Mutating a minibinder against endoribonuclease YbeY

The target is endoribonuclease YbeY from Sedimentisphaera.

Target sequence: MRNLTEFACERLELEDAFISIAVVGDEAVSEVHRLFMADDKTTDVISFDLTEPEGGEVNFEIIVNYQMAARTAEDMPHSAEDELMLYLLHGLLHNLGFDDTTEEAFHKMHKEEDDILEEFGVGRIFGERKFEPKG

Starting binder: QAALAAAAAGYGGSPHIRLRFFSDEEMEERIPDFIEIFETMDEEALEAMIRVFEKKNVEEVLEHLRERLREVREEAAAQ

Computed backbone of the complex, before any changes:
Amino acid sequence: MRNLTEFACERLELEDAFISIAVVGDEAVSEVHRLFMADDKTTDVISFDLTEPEGGEVNFEIIVNYQMAARTAEDMPHSAEDELMLYLLHGLLHNLGFDDTTEEAFHKMHKEEDDILEEFGVGRIFGERKFEPKG
Amino acid sequence: QAALAAAAAGYGGSPHIRLRFFSDEEMEERIPDFIEIFETMDEEALEAMIRVFEKKNVEEVLEHLRERLREVREEAAAQ
């Protein structure tokens, strides 16, 4: 049985990728946010593209917030672990150039996440959550 | 050059941020703030930050991160 990261890399054709994942809580996410964004907001995922400028092996650091996943999953039919898997894919897809700044891009990105999770055997986790155009 | 991963989340779904890396000048100005922030990080967050800063070869920041990680591990082992 293959973990989600290995499955997603194969599905997305990321050969020889080096993906590091940190599972942290609200405080750590806020601290990282303070380091780089000059505010202390909490968020679900923070992603870094560390790939060398000359190319070569993909090198990502993805930091996922398990406390936000737990809170979100309380109102959902899936587990906190399933929600955390969604955050991992979200960070991965952002580093690959997906975005969710328009309604079209939002739906495309979250459909890709759910397609991967369904193929992995977890099911569709993001589901019918709505695009919120407030900036 | 940078591994620019910057995004401000807020459109519909779960919030998320991709971060950009600081210029050398920004790093110099931010080192005292970094040291203060590292003091409250847990082991998992410190390990992640070491991986990030290693790719940018920012030795002064790395020295502080490694020292703090060592302290956190020693505290955990003393439990």

Nothing here is measured in a lab; every structure and outcome is a computed prediction.

With A6→R + V52→I introduced, the binder's predicted affinity falls sharply. Beforehand, A6 in helix 1 has no lasting contact with the target, while V52 in helix 3 rests against target F48 and E61. The mutant cannot be placed reliably, so neither mutation can be singled out. The starting binder remains the working design.

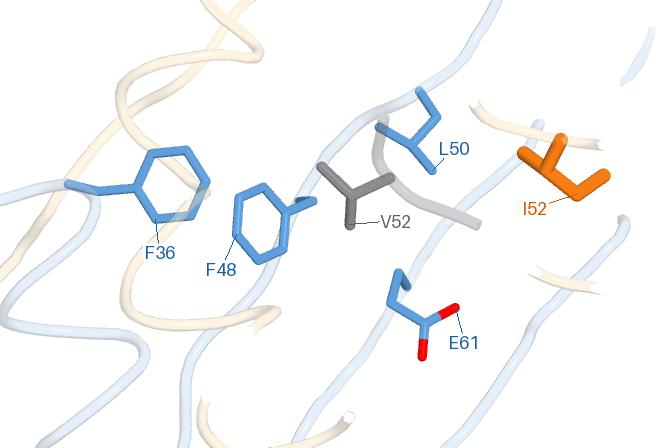
V52→I overlaid on the earlier pose near target F48 and E61, with the old side chain gray, the new one orange and target residues blue. Throughout, dashed lines are the polar contacts of just the one model drawn; a bond that most other predictions lack is treated as absent in the text.

Mutant H16→T + E44→V shows enhanced binding in the prediction. In the binder's loop, T16 still touches target H94 but gives up the histidine's hydrogen bonds to target H94 and D100. In helix 3, E44 only grazes the target, whereas V44 settles against target A22 and V24, a nonpolar patch that plausibly suits valine better than a charge. The binder also shifts, and its Y11 leaves target T101. Both mutations enter the working design.

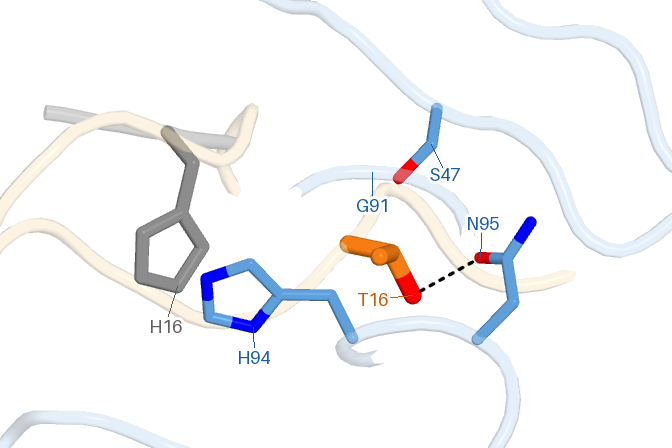
H16→T in the new pose, near target H94 and N95.

If we introduce Y11→N + F22→L + V52→E, we see much looser predicted binding. Binder Y11 and F22 only brush the target at this stage, but V52 lies against target F48, L50 and E61. Glutamate there would put a negative charge beside two hydrophobic residues and another acid. That is a likely problem, though with three changes and no dependable pose it stays an inference.

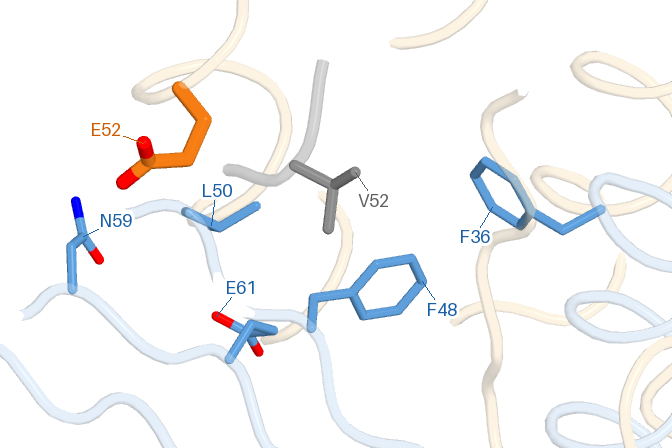
V52→E overlaid on the earlier pose, near target F48, L50 and E61.

So here's the deal with I37→Q: it is predicted to bind far worse. I37 in helix 2 leans on E31, R34 and L35 of a target helix, and this mutation alone leaves no convincing complex. A flexible, polar glutamine probably cannot replace the branched hydrocarbon.

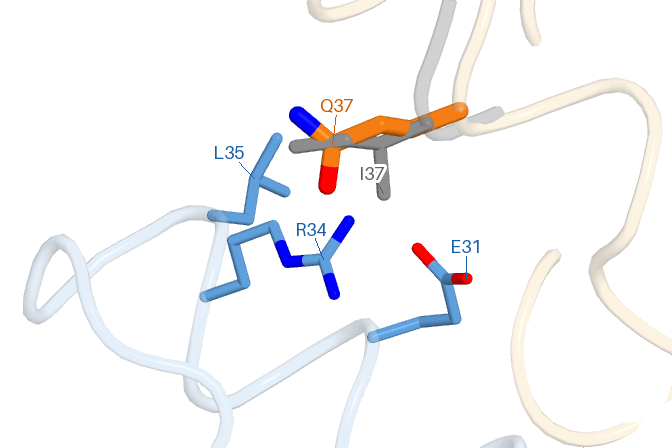
I37→Q beside target E31, R34 and L35.

For R30→L + A48→V + R51→H, modelled binding is much weaker than the working design's. Binder R30 hydrogen-bonds to the backbone of target R34 and L35, which a leucine side chain cannot do. Binder R51 hydrogen-bonds to target S20 and forms a salt bridge with target E61, a poor job for the shorter, mostly neutral histidine. Binder A48 sits against target E61 and I63. No reliable pose emerges to separate these effects.

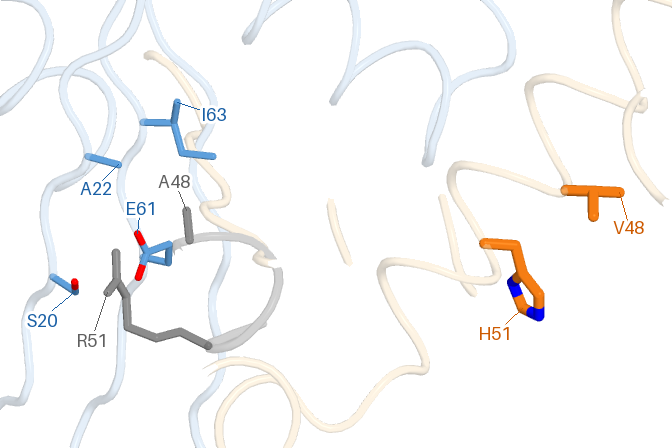
A48→V and R51→H overlaid on the earlier pose, near target S20, E61 and I63.

With L19→M + F34→W, predicted affinity drops steeply. Loop residue L19 has no consistent partner in the working design, and F34 in helix 2 touches target L35. Tryptophan may be too bulky there, but the mutant's placement is uncertain and the methionine could also matter.

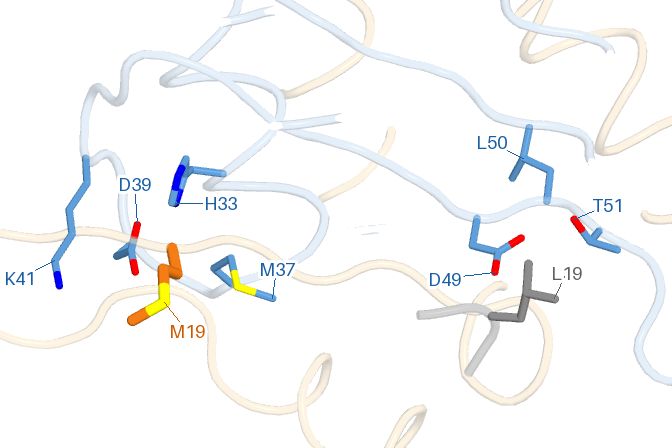
L19→M overlaid on the earlier pose, near target M37, D49 and L50.

Mutant F34→Y + R51→N has greatly diminished predicted binding. Tyrosine adds a hydroxyl to the ring that meets target L35, and asparagine lacks the charge needed for the salt bridge to target E61. Either could explain why no clear binding mode is found.

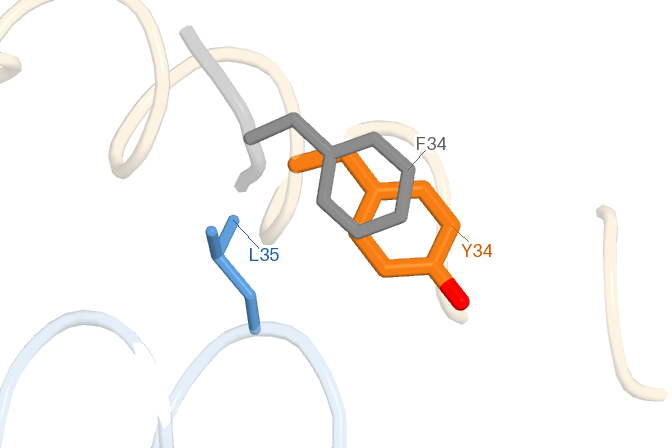
F34→Y overlaid on the earlier pose, beside target L35.

If we introduce R20→F, we get much tighter predicted binding. The arginine has no stable contact, while phenylalanine at this loop position lies against target P53, a familiar pairing of aromatic ring and proline. The pose shifts: binder S14 gains a hydrogen bond to target T43, and target D49 gains a backbone hydrogen bond with binder I17 and a salt bridge with binder R18. Binder A48 and R51 give up some contacts. The ring seems to anchor the loop, and it joins the working design.

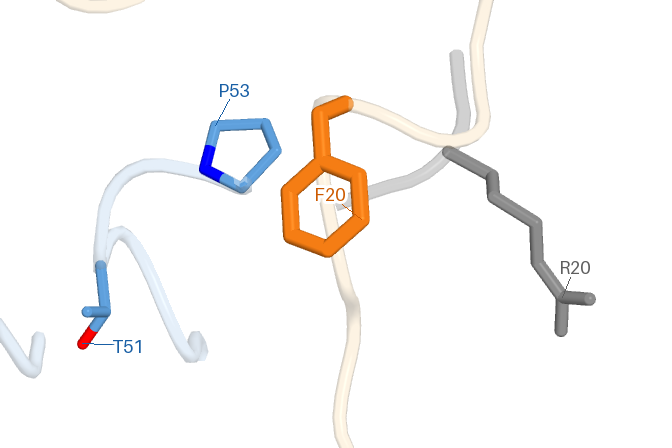
R20→F beside target T51 and P53.

The A6→R design is expected to bind worse. Neither side chain engages the target from helix 1. Binder S14 loses its hydrogen bond to target T43 and binder R51 gains packing against target E61, but nothing at the mutated site explains the decline.

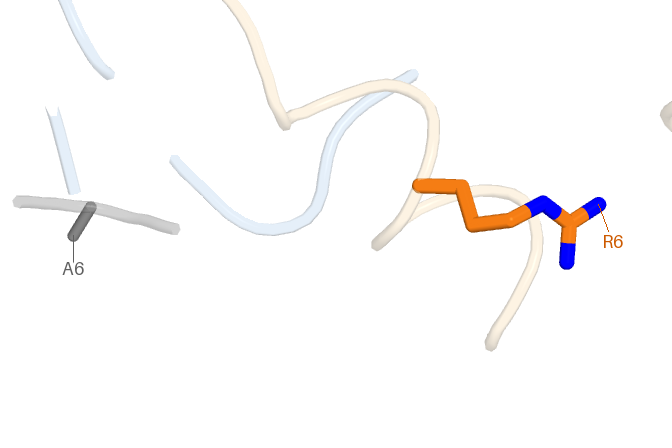
A6→R in the new pose, with no target residue close enough to draw.

For A6→R + K55→V + N57→Q, computed binding is far weaker than the working design's. Binder positions 6 and 57 stay out of the interface. V55 in helix 3 keeps the lysine's contact with target L50 but loses its salt bridge to target E52, which may add to the cost of A6→R. Hydrogen bonds from binder S14 to target T43 and binder R30 to target R34 also go.

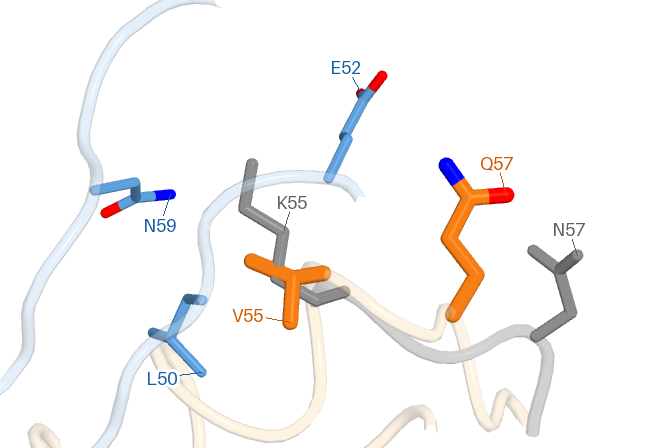
K55→V and N57→Q near target L50, E52 and N59.

With T16→H + A48→V + V52→I, predicted affinity falls. Binder H16 keeps the hydrogen bond that T16 now makes to target N95 and also touches target H94. Binder V48 adds contact with target I63, while I52 loses target E61. Elsewhere, binder P15 gains contacts, but S14, R30 and V44 lose some. This mixed exchange points to no single cause.

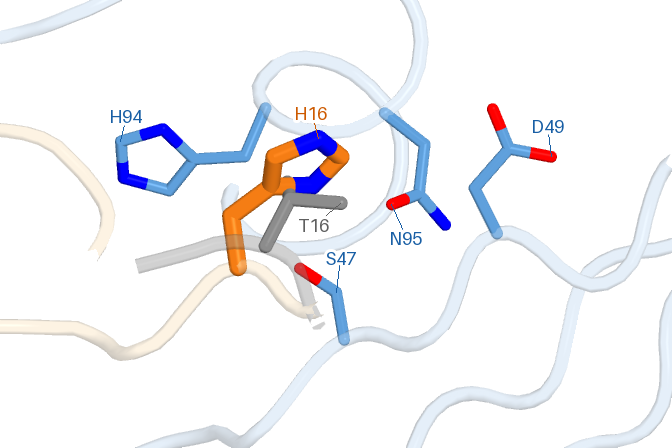
T16→H beside target H94 and N95.

Mutant A9→G + T16→R + A48→I has severely diminished predicted binding, with no trustworthy pose. Glycine may loosen helix 1, although A9 has no regular target contact. The other mutations put larger side chains where T16 meets target N95 and A48 meets target E61, so crowding is possible.

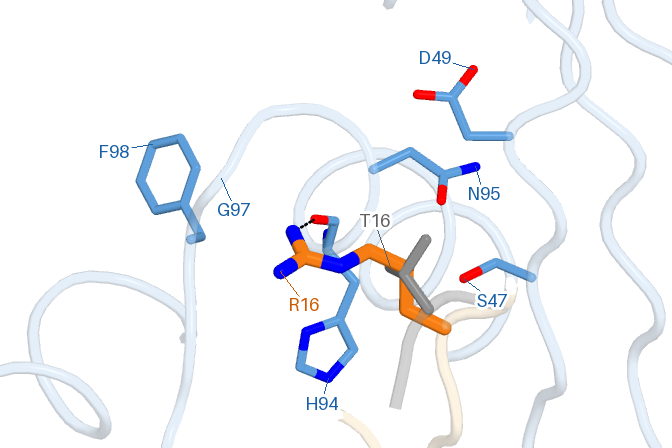
T16→R near target D49, H94 and N95.

If we introduce A8→Y + I37→V + F53→L, the prediction is much looser binding. Binder A8 is outside the interface, but I37 contacts target E31, R34 and L35, and binder F53 contacts target F36. Shrinking both probably thins the packing along that target helix, though no firm pose is available to check.

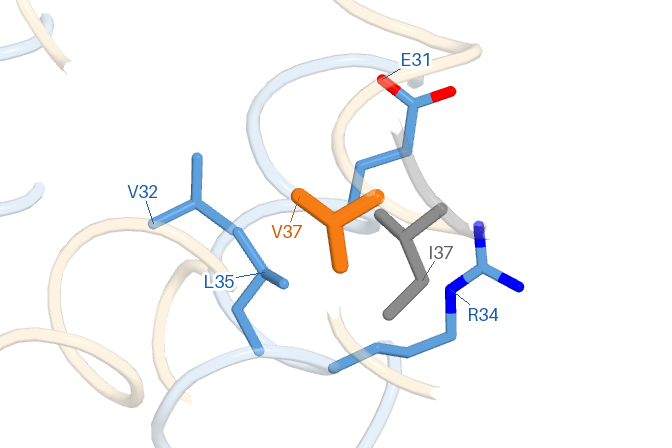
I37→V overlaid on the earlier pose, near target E31, R34 and L35.

Here's the deal with V52→I alone: it is predicted to bind worse. Isoleucine touches target F48, L50 and E61 just as valine does, but nearby binder M49 loses contact with target L35 and F48. In this design, the extra carbon may disturb its neighbor's fit.

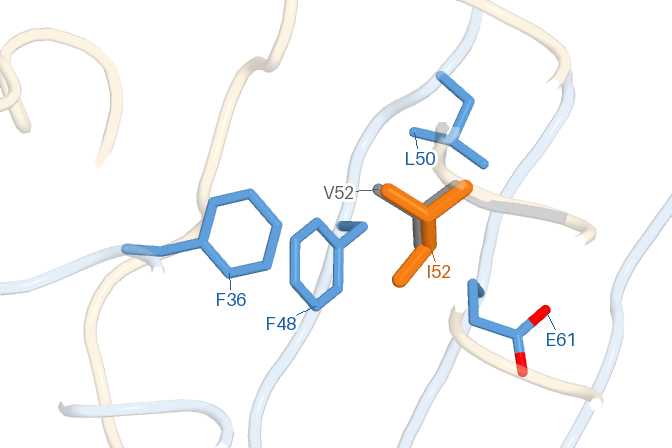
V52→I among target F36, F48, L50 and E61.

For F53→W + K55→V, modelled binding is much weaker than the working design's. These helix 3 mutations enlarge the ring facing target F36 and remove the charge paired with target E52. Both are plausible liabilities, and the complex is too uncertain to tell them apart.

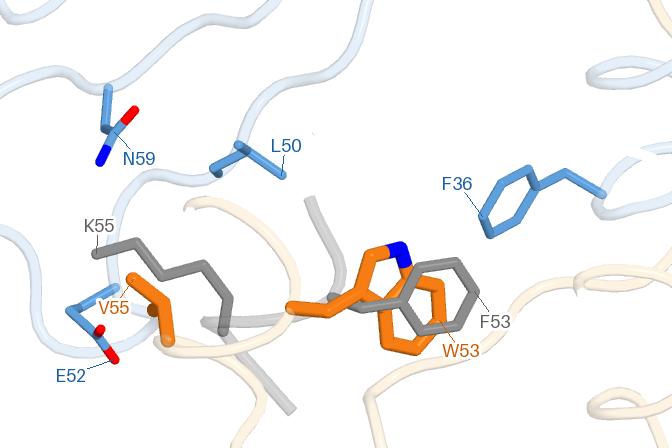
F53→W and K55→V overlaid on the earlier pose, near target F36, L50 and E52.

With F21→D + V52→I + V58→F, predicted affinity rises. Binder loop positions 21 and 58 make no persistent target contact before or after, and I52 keeps the valine's partners. Binder L19 gains a backbone hydrogen bond with target D49, while binder M49 loses target F48. Since V52→I alone is unfavorable, one or both loop changes presumably help indirectly, perhaps through loop shape. All three enter the working design.

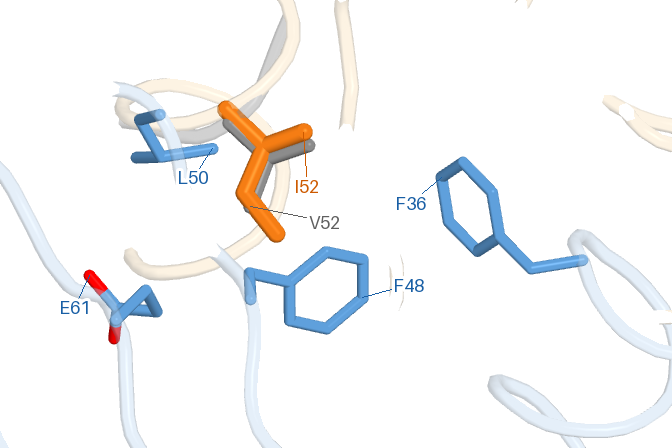
V52→I near target F48, L50 and E61.

Mutant A48→R + M49→L shows sharply diminished predicted binding and no settled pose. In helix 3, A48 only skims target A22, E61 and I63, while M49 nestles against target V32 and L35. Arginine may not fit, or branched leucine may lack methionine's reach.

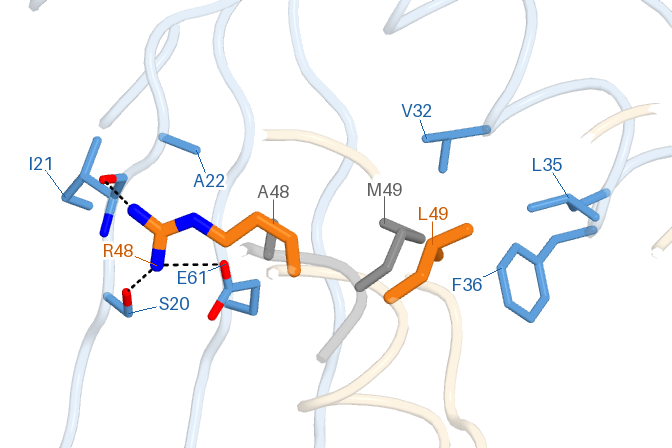
A48→R and M49→L near target A22, V32, L35 and E61.

If we introduce F20→I + F34→L + T40→I, we see far looser predicted binding. Binder F20 spans target L50, T51, E52 and P53, but isoleucine reaches only the proline. Binder L34 still meets target L35, and binder I40 trades a hydrogen bond to target E31 for packing against target E27 and E31. Binder Y11 gains contacts, but S14 and L19 lose hydrogen bonds to the target backbone, and F38 leaves target L35. Losing the ring at position 20 likely contributes, though it is not tested alone.

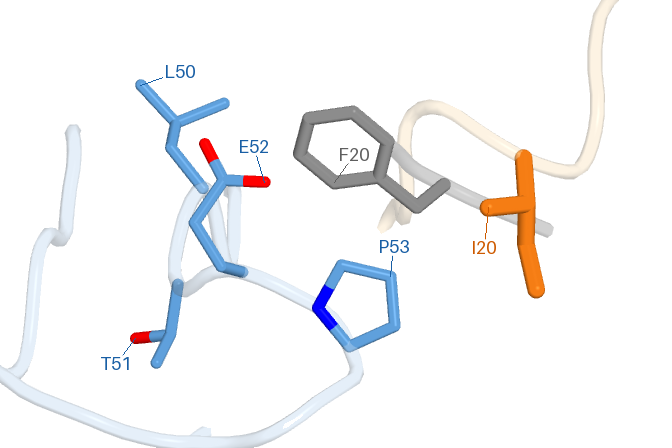
F20→I beside target L50, T51, E52 and P53.

The best design overall carries H16→T + R20→F + F21→D + E44→V + V52→I + V58→F. It has a confidently modelled interface and is predicted to bind far better than the start.

Final binder: QAALAAAAAGYGGSPTIRLFDFSDEEMEERIPDFIEIFETMDEVALEAMIRIFEKKNFEEVLEHLRERLREVREEAAAQ

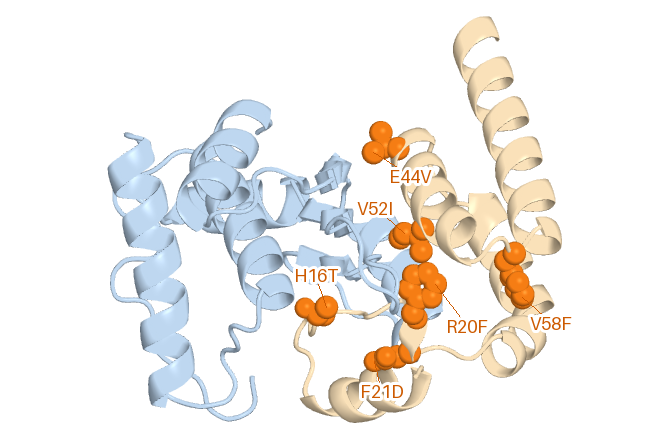
The whole final complex, with the target pale blue, the binder pale orange and side chains that differ from the start as orange spheres.

The predictions favor a binder loop that pairs with the target's strand, through backbone hydrogen bonds from binder I17 to target S47 and D49 and from binder L19 to target D49. An aromatic ring at binder position 20, against target L50 through P53, is the clearest single gain. Binder T16 and R18 add polar contacts with target N95 and D49.

They also favor hydrophobic cover for target L35 and F36, supplied by binder F22, F34, I37, F38, M49 and F53. Valine at binder position 44 suits target A22 and V24, and position 52 takes valine or isoleucine depending on the rest of the sequence. Positive charges at binder 51 and 55 pair with target E61 and E52.

The predictions argue against glutamine at binder 37 and arginine at 6. Less certainly, since the evidence comes from combined mutations, they argue against an acid at 52, larger residues at 48, resized rings at 34 and 53, and giving up the binder's R30, R51 or K55.